User: Which surface does this minibinder cover on its target, an SHSP domain-containing protein from Acidimicrobiales?

Target: MAQDIHTGDPQPVPLNVYETTDAVVVVAPLPGVMAEDVDVRVTEGRLEISARMRTPAPKDYIIHEWHYGPWERSIDLPHGFGGEARASFGNGQLAISVRRGEGGGRGDVTVASAGPGL

Starting binder: SWEDMSVEELKEMLKDYVAQLKDQLEQLPDSEGNRQFRAYAEFMIELAEELLKEGNATKEQLEWFLDQLQFVMEMIEEMS

Co-folded model of the target and the binder:
């Protein structure tokens, strides 16, 4: 009975966001998420994050305030941050920067991983 | 621990961590297996350096980078 687990709406990814002179920086805690299960996209002034937190064997929880499965978050970027987007995932955290300016492209952002070397 | 350090002391420590990590990355073999990790570490260095240029960096921001760079340096030690 574990072939398809669509357990409801994705949970919102919590974010810390700050600006520097040259970029907006977004940091998200995603503990237990695998780097290959994180997607980052930039579209017309928006940043979209999705992560697929893998589901463990079923449990009878005494306290159950969050669930495994999908996590998502979309935000509007501050005005003026349309430059190159970069991302990395490591130490249970996703870090994203979008540079000030224009011409950074649209679509998927490559996520550099701190995963094991082998 | 960082809790008793001033912003200026944290900035100096972060500068030291950046320099130390750059040296360690120069010694890290440039293999295909290290390529993603190198890109990750270099991005973290870039973000740290950008924060260090800001006159309004907070203790929380600086401490976050100190923790991340320490993680990266420990990973390099384990890869060696």
């Amino acid at each position: 009975m574990a072939q398809d687990i669509h357990t409801g709406d994705p949970q919102p990814v919590p974010l810390n966001v700050y600006e520097t002179t040259d970029a907006v920086v977004v940091v998200a805690p995603l503990p237990g998420v695998m780097a290959e299960d994180v997607d980052v996209r930039v579209t017309e002034g928006r940043l979209e994050i999705s992560a697929r937190m893998r589901t463990p064997a079923p449990k009878d929880y005494i306290i159950h305030e969050w669930h495994y499965g999908p996590w998502e978050r979309s935000i509007d970027l501050p005005h003026g941050f349309g430059g190159e987007a970069r991302a990395s995932f490591g130490n249970g955290q996703l870090a994203i920067s979008v540079r000030r300016g224009e011409g950074g492209g649209r679509g998927d952002v490559t996520v550099a991983s701190a995963g094991p070397g082998l | 621990s960082w809790e008793d350090m001033s912003v200026e002391e944290l900035k100096e420590m972060l500068k030291d961590y950046v320099a130390q990590l750059k040296d360690q990355l120069e010694q890290l073999p440039d293999s295909e297996g290290n390529r993603q990790f190198r890109a990750y570490a270099e991005f973290m260095i870039e973000l740290a350096e950008e924060l260090l240029k800001e006159g309004n960096a907070t203790k929380e921001q600086l401490e976050w980078f100190l923790d991340q760079l320490q993680f990266v340096m420990e990973m390099i030690e384990e890869m060696s």

Expert: The binder's second and third helices cover the target's strand from Arg86 to Gly90, neighbouring strands, and loops around Thr21, Asn91 and Ala114. All structures here are computed, and outcomes reflect predictions, not measured affinities. Each round is compared with the parent, the best design so far.

User: What do p.Phe43Leu and p.Phe71Leu do together?

Expert: They make a far poorer predicted binder, with no reliable placement. In the parent, Phe43 on helix 2 covers the target's Arg86, Ala87, Ser88, Ala95 and Ser97, while Phe71 on helix 3 meets its Asn91 and Ala114. Leucine may cover too little surface, but neither mutation is isolated.

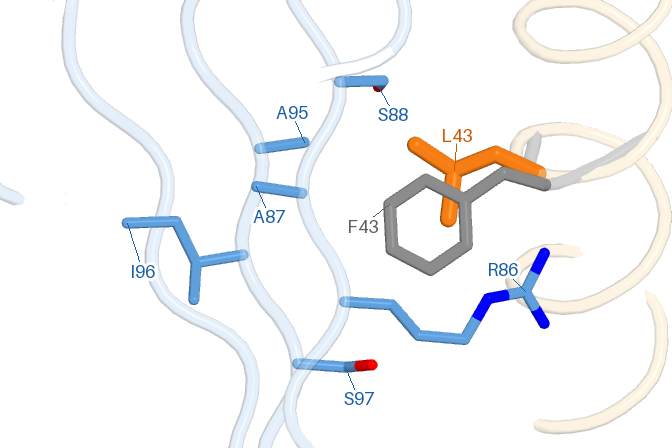
p.Phe43Leu on the parent's pose near target Arg86, Ser88 and Ala95, with the old side chain gray, the new orange and the target blue. The close-ups each come from a single predicted structure, whose polar contacts are dashed; some don't hold up in repeat predictions, and the text doesn't count them.

User: And p.Met75Gln, in helix 3?

Expert: This is a better predicted binder and becomes the parent. Methionine grazes the target's Ala114, whereas glutamine grazes its Leu118. A polar group may suit this edge, though such faint contacts explain little.

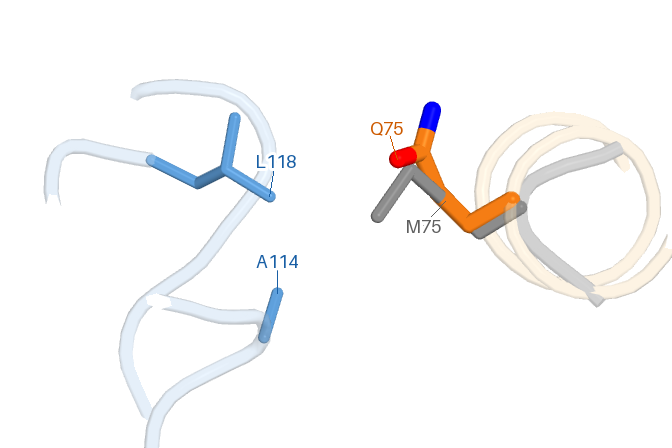
p.Met75Gln with target Ala114 and Leu118.

User: What about p.Phe43Lys?

Expert: The predicted binder is far poorer, and its position uncertain. A flexible, charged chain probably cannot replace a flat ring over the target's Ala87 and Ala95, especially near the positive Arg86.

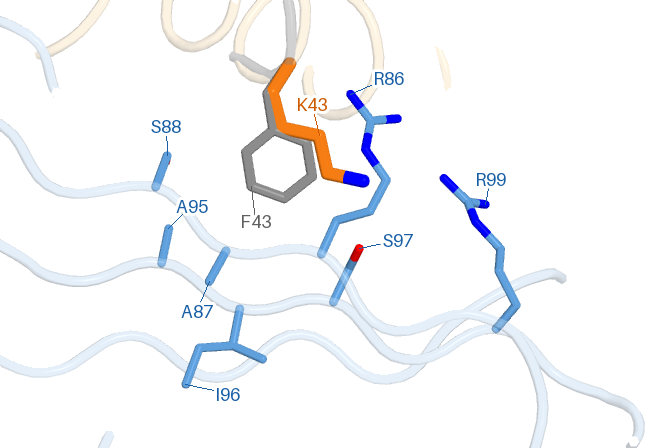
p.Phe43Lys on the parent's pose, with target Arg86, Ala87 and Ala95.

User: How does p.Ala39Gly fare in helix 2?

Expert: It gives a poorer predicted binder. Both residues only brush the target's Ala112. The binder's Gln36 gains packing on target Ser113, but its Tyr40 loses Ala112. Glycine's flexibility may loosen the helix.

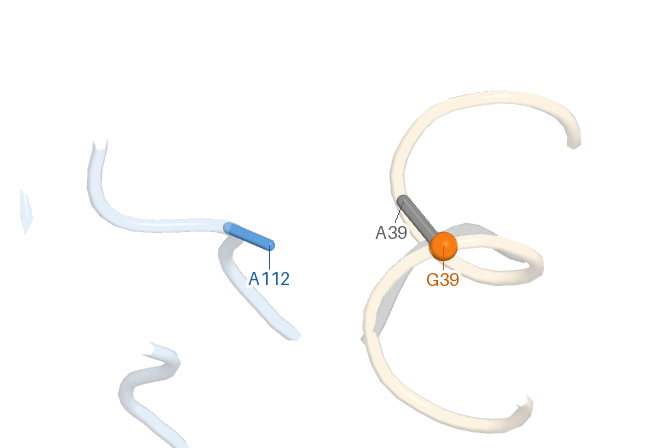
p.Ala39Gly beside target Ala112.

User: And p.Glu50Arg with p.Gln75Phe?

Expert: A much poorer predicted binder results, with no dependable pose. The parent's Glu50, in helix 2, forms a salt bridge with target Arg99, which arginine could repel. The bulky ring near target Leu118 might also be responsible.

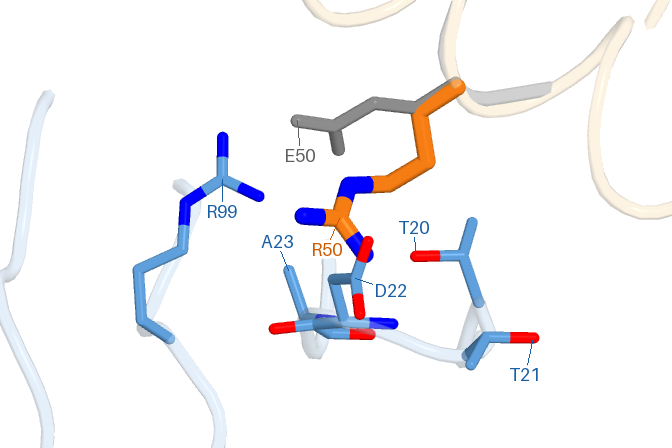
p.Glu50Arg on the parent's pose, with target Ala23 and Arg99.

User: What happens with p.Tyr40Phe?

Expert: It is a far poorer predicted binder and cannot be placed confidently. Tyr40, on helix 2, lies against the target's Ser88, Phe89 and Gly90 and its loop from Ala112 to Ala114. Only the hydroxyl is removed, and no hydrogen bond is evident for it, so the contacts leave this drop unexplained.

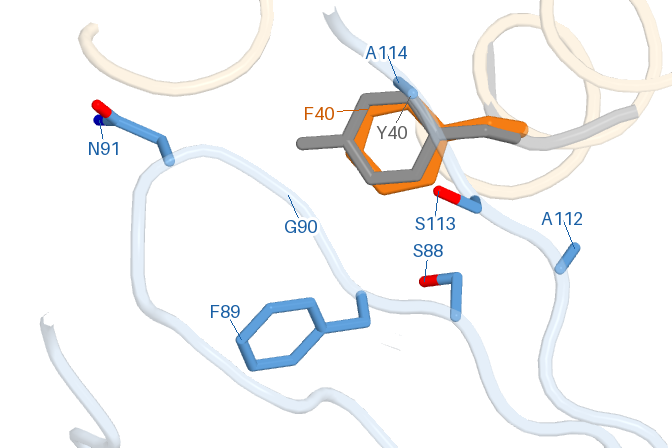
p.Tyr40Phe with target Ser88 to Asn91 and Ala112 to Ala114.

User: What of p.Ser31Ile with p.Ser80Gln?

Expert: Predicted binding is about the same, and the parent stays. Neither position, one in a loop and one at the chain's end, keeps contact with the target before or after.

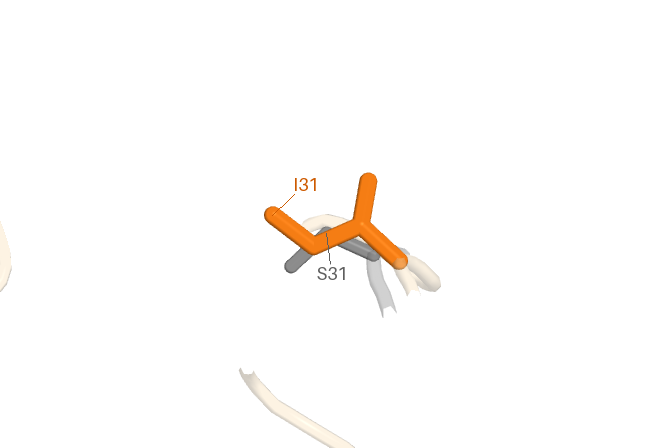
p.Ser31Ile, with no target residue close enough to draw.

User: And p.Leu47Asp, in helix 2?

Expert: That yields a far poorer predicted binder with no settled pose. Leucine rests on the target's Val25. Aspartate would put a charge against that hydrophobic side chain, probably at the cost of shedding water.

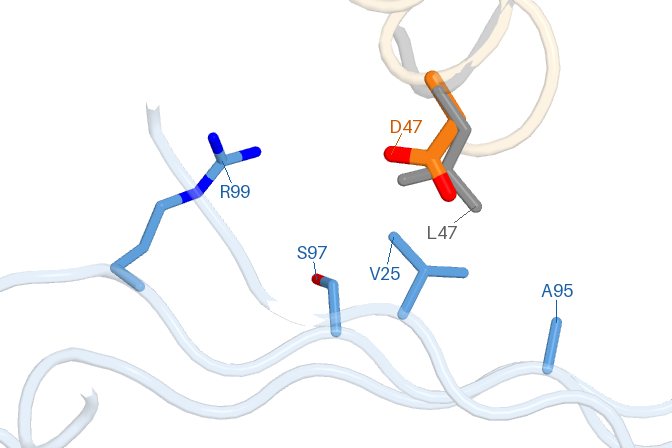
p.Leu47Asp on the parent's pose, with target Val25, Ala95 and Ser97.

User: How do p.Gln36Phe and p.Phe65Leu fare?

Expert: Together they give a much poorer predicted binder, without a trustworthy placement. In the parent, Gln36 on helix 2 skims the target's Ala112 and Ser113, and Phe65 on helix 3 skims its Tyr18. The new ring might crowd the target loop, or leucine might weaken the binder's own packing.

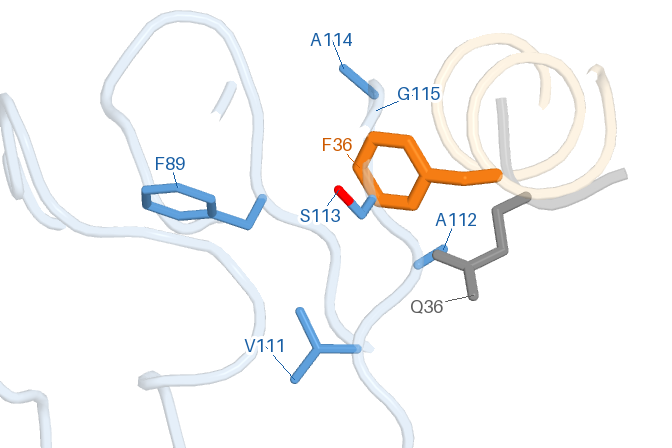
p.Gln36Phe on the parent's pose, with target Val111 to Ala114.

User: What does p.Tyr40Asn do?

Expert: The variant is a far poorer predicted binder. Asparagine hydrogen-bonds to the target's Ser88 and retains its Ser113 and Ala114, but loses Phe89, Gly90 and Ala112. The new bond apparently cannot replace tyrosine's broad coverage.

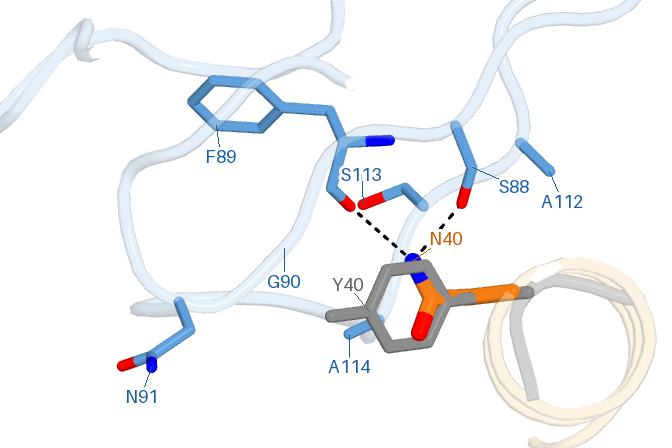
p.Tyr40Asn with target Ser88, Phe89, Gly90 and Ala112 to Ala114.

User: And p.Tyr40Phe combined with p.Glu50Ala?

Expert: This pair makes a poorer predicted binder. Phe40 keeps tyrosine's contacts except target Ala112, and Ala50 gives up the bridge to target Arg99. The binder's Phe37 gains a backbone hydrogen bond with target Ser113. Why the drop is milder than with p.Tyr40Phe alone is unclear.

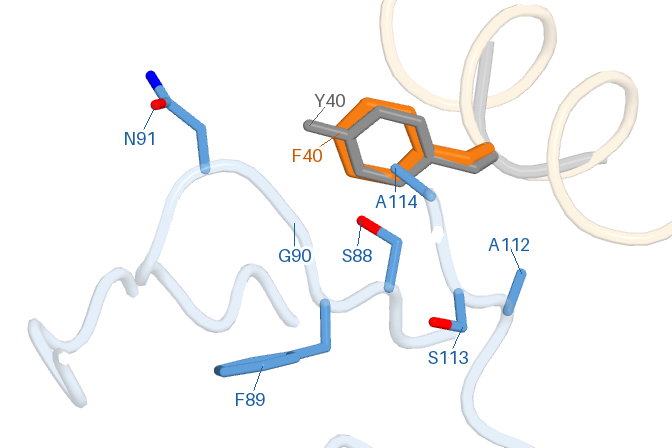
p.Tyr40Phe with target Ser88 to Gly90 and Ala112 to Ala114.

User: What about p.Glu54Lys, in the loop after helix 2?

Expert: It is a far poorer predicted binder, with no convincing pose. Glutamate packs on the target's Thr20 and hydrogen-bonds to both the side chain and backbone of its Thr21. Lysine's amine cannot accept hydrogen bonds, which likely undoes that arrangement.

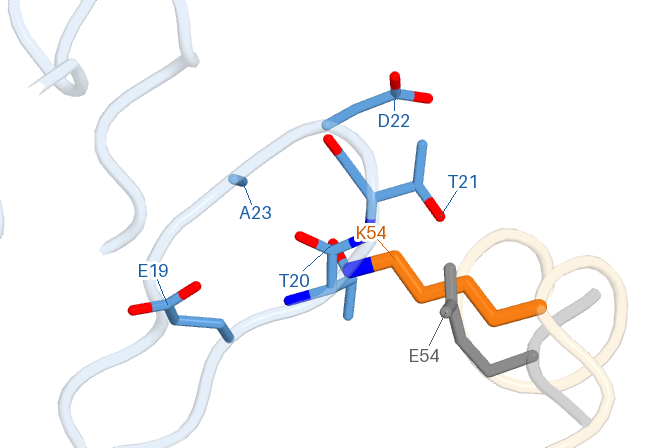
p.Glu54Lys on the parent's pose, with target Thr20, Thr21 and Asp22.

User: And p.Glu54Thr with p.Gln75Ala?

Expert: The result is a much poorer predicted binder whose placement is unresolved. Threonine may be too short to reproduce glutamate's bonds to target Thr21, although alanine in place of the glutamine near target Leu118 could contribute.

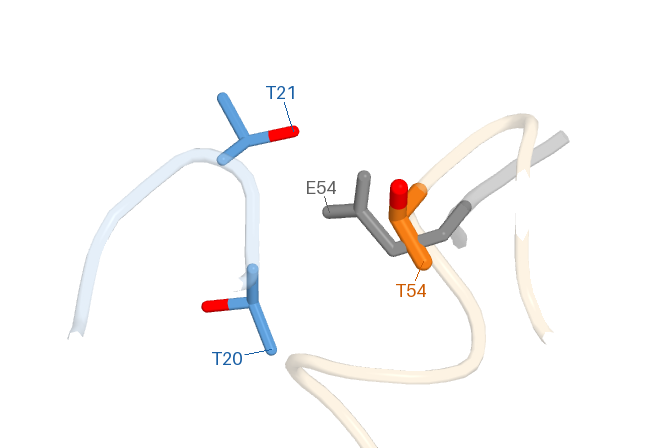
p.Glu54Thr with target Thr20 and Thr21.

User: How does p.Phe43Glu fare?

Expert: It produces a far poorer predicted binder, again without a reliable pose. Since both charges fail here, the likely problem is losing the ring that covers the target's Ala87, Ser88 and Ala95.

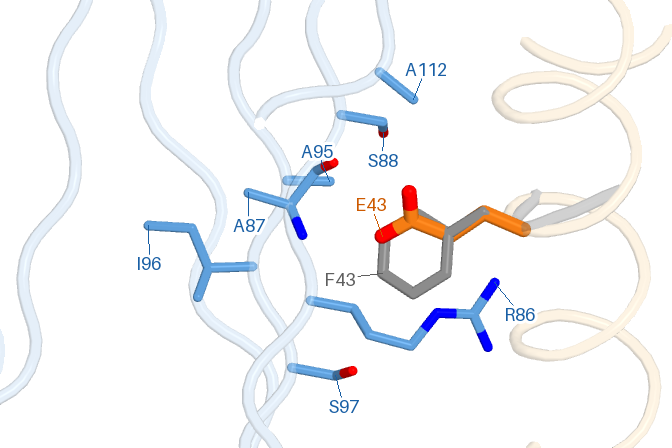
p.Phe43Glu on the parent's pose, with target Arg86, Ala87, Ser88 and Ala95.

User: What about p.Glu50Ala alone?

Expert: It is neither a better nor a poorer predicted binder, so the parent stays. Alanine loses the salt bridge to target Arg99 and just reaches target Thr20. The bridge seems dispensable, which points to p.Tyr40Phe as the liability in their earlier pairing.

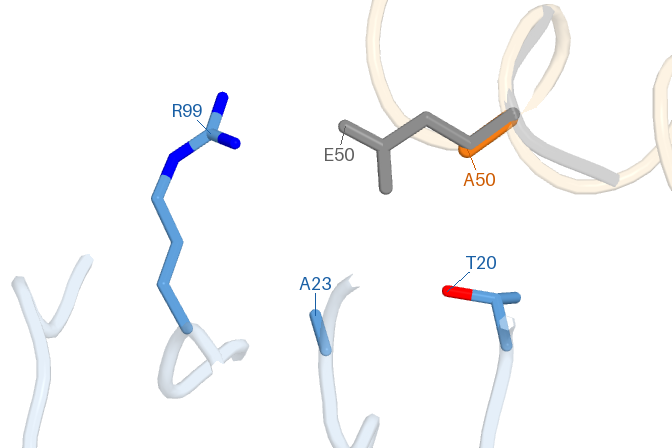
p.Glu50Ala with target Thr20, Ala23 and Arg99.

User: And p.Trp2Phe with p.Gln36Glu?

Expert: They make a better predicted binder, and both enter the parent. Position 2, near the chain's start, has no lasting target contact either way. Where glutamine only skims the target's Ala112 and Ser113, Glu36 packs against them and hydrogen-bonds to the Ser113 backbone. Carboxylates are good acceptors, so this plausibly helps, but neither mutation is tested alone.

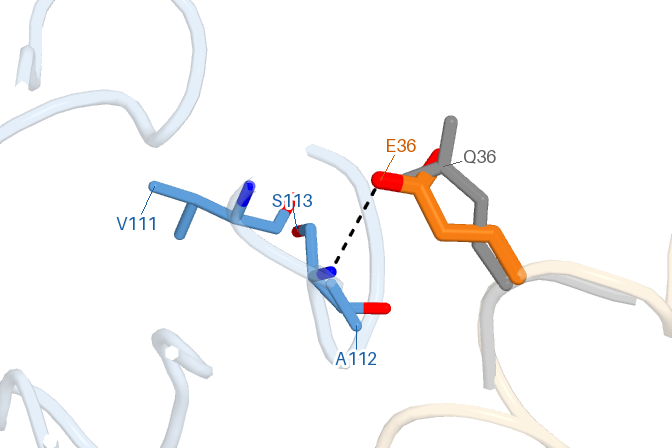
p.Gln36Glu with target Val111, Ala112 and Ser113.

User: What does p.Glu50Met do?

Expert: A better predicted binder emerges and takes over as parent. Methionine trades the bridge to target Arg99 for packing on target Ala23. The binder's Lys53 gains a salt bridge with target Asp22, and its Leu47 settles against target Val25. Since alanine makes little difference, the gain probably comes from methionine's longer nonpolar reach.

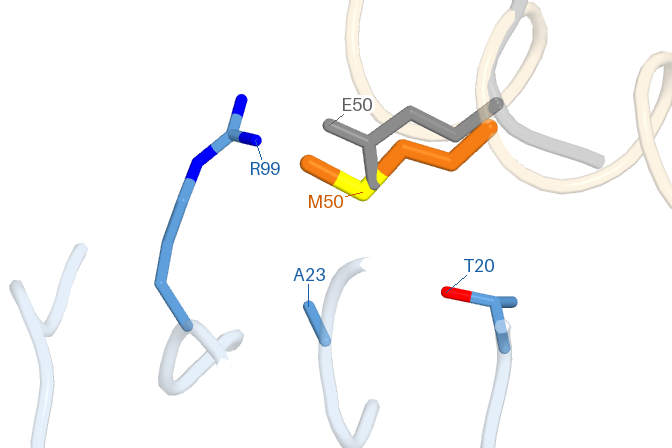
p.Glu50Met with target Thr20, Ala23 and Arg99.

User: And p.Glu3Tyr?

Expert: Predicted binding is essentially unchanged, so it is not kept. Neither residue makes steady target contact from this spot near the chain's start.

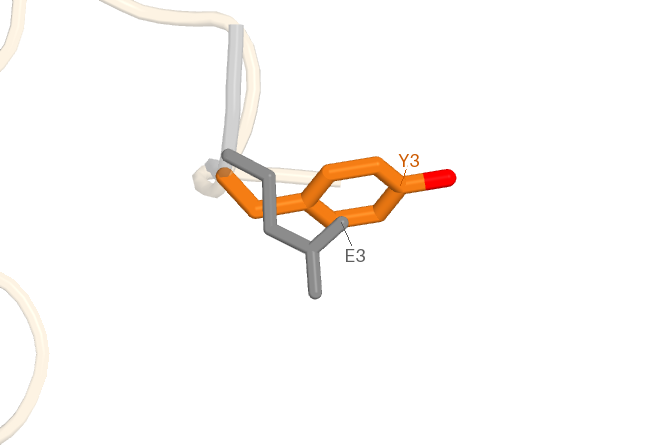
p.Glu3Tyr, with no target residue close enough to draw.

User: Which design is best overall?

Expert: The one carrying p.Trp2Phe, p.Gln36Glu, p.Glu50Met and p.Met75Gln is a far better predicted binder than the start, with a confidently modelled interface.

Final binder: SFEDMSVEELKEMLKDYVAQLKDQLEQLPDSEGNREFRAYAEFMIELAEMLLKEGNATKEQLEWFLDQLQFVMEQIEEMS

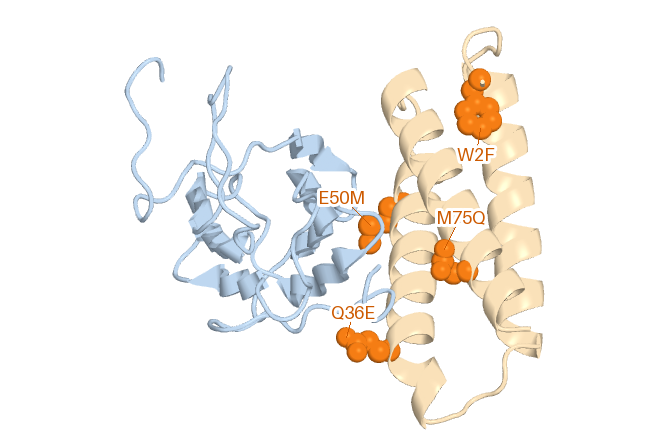
The final complex, with the target pale blue, the binder pale orange and side chains that differ from the start as orange spheres.

User: What does this target want from a binder?

Expert: The predictions favor a helix presenting two aromatic rings: Tyr40 between the target's Ser88 to Gly90 stretch and its Ala112 to Ala114 loop, and Phe43 over its Ala87 and Ala95. Further along, they favor nonpolar Leu47 on target Val25 and Met50 on target Ala23, then Glu54 hydrogen-bonding to target Thr21. At the edges, Gln75 is preferred to methionine, and Glu36, bonded to the target's Ser113 backbone, appears useful.

Other modelled contacts are never tested alone: the binder's Phe37 and Phe71 on target Ala114, Trp64 on target Val27 and Gln93, Gln68 with target Asn91, and Glu46 with target Arg86 and Arg99.

The predictions argue against charges at binder positions 43 and 47, lysine at 54, glycine at 39, and replacing Tyr40, even with phenylalanine. At position 50, they favor nonpolar packing over a salt bridge.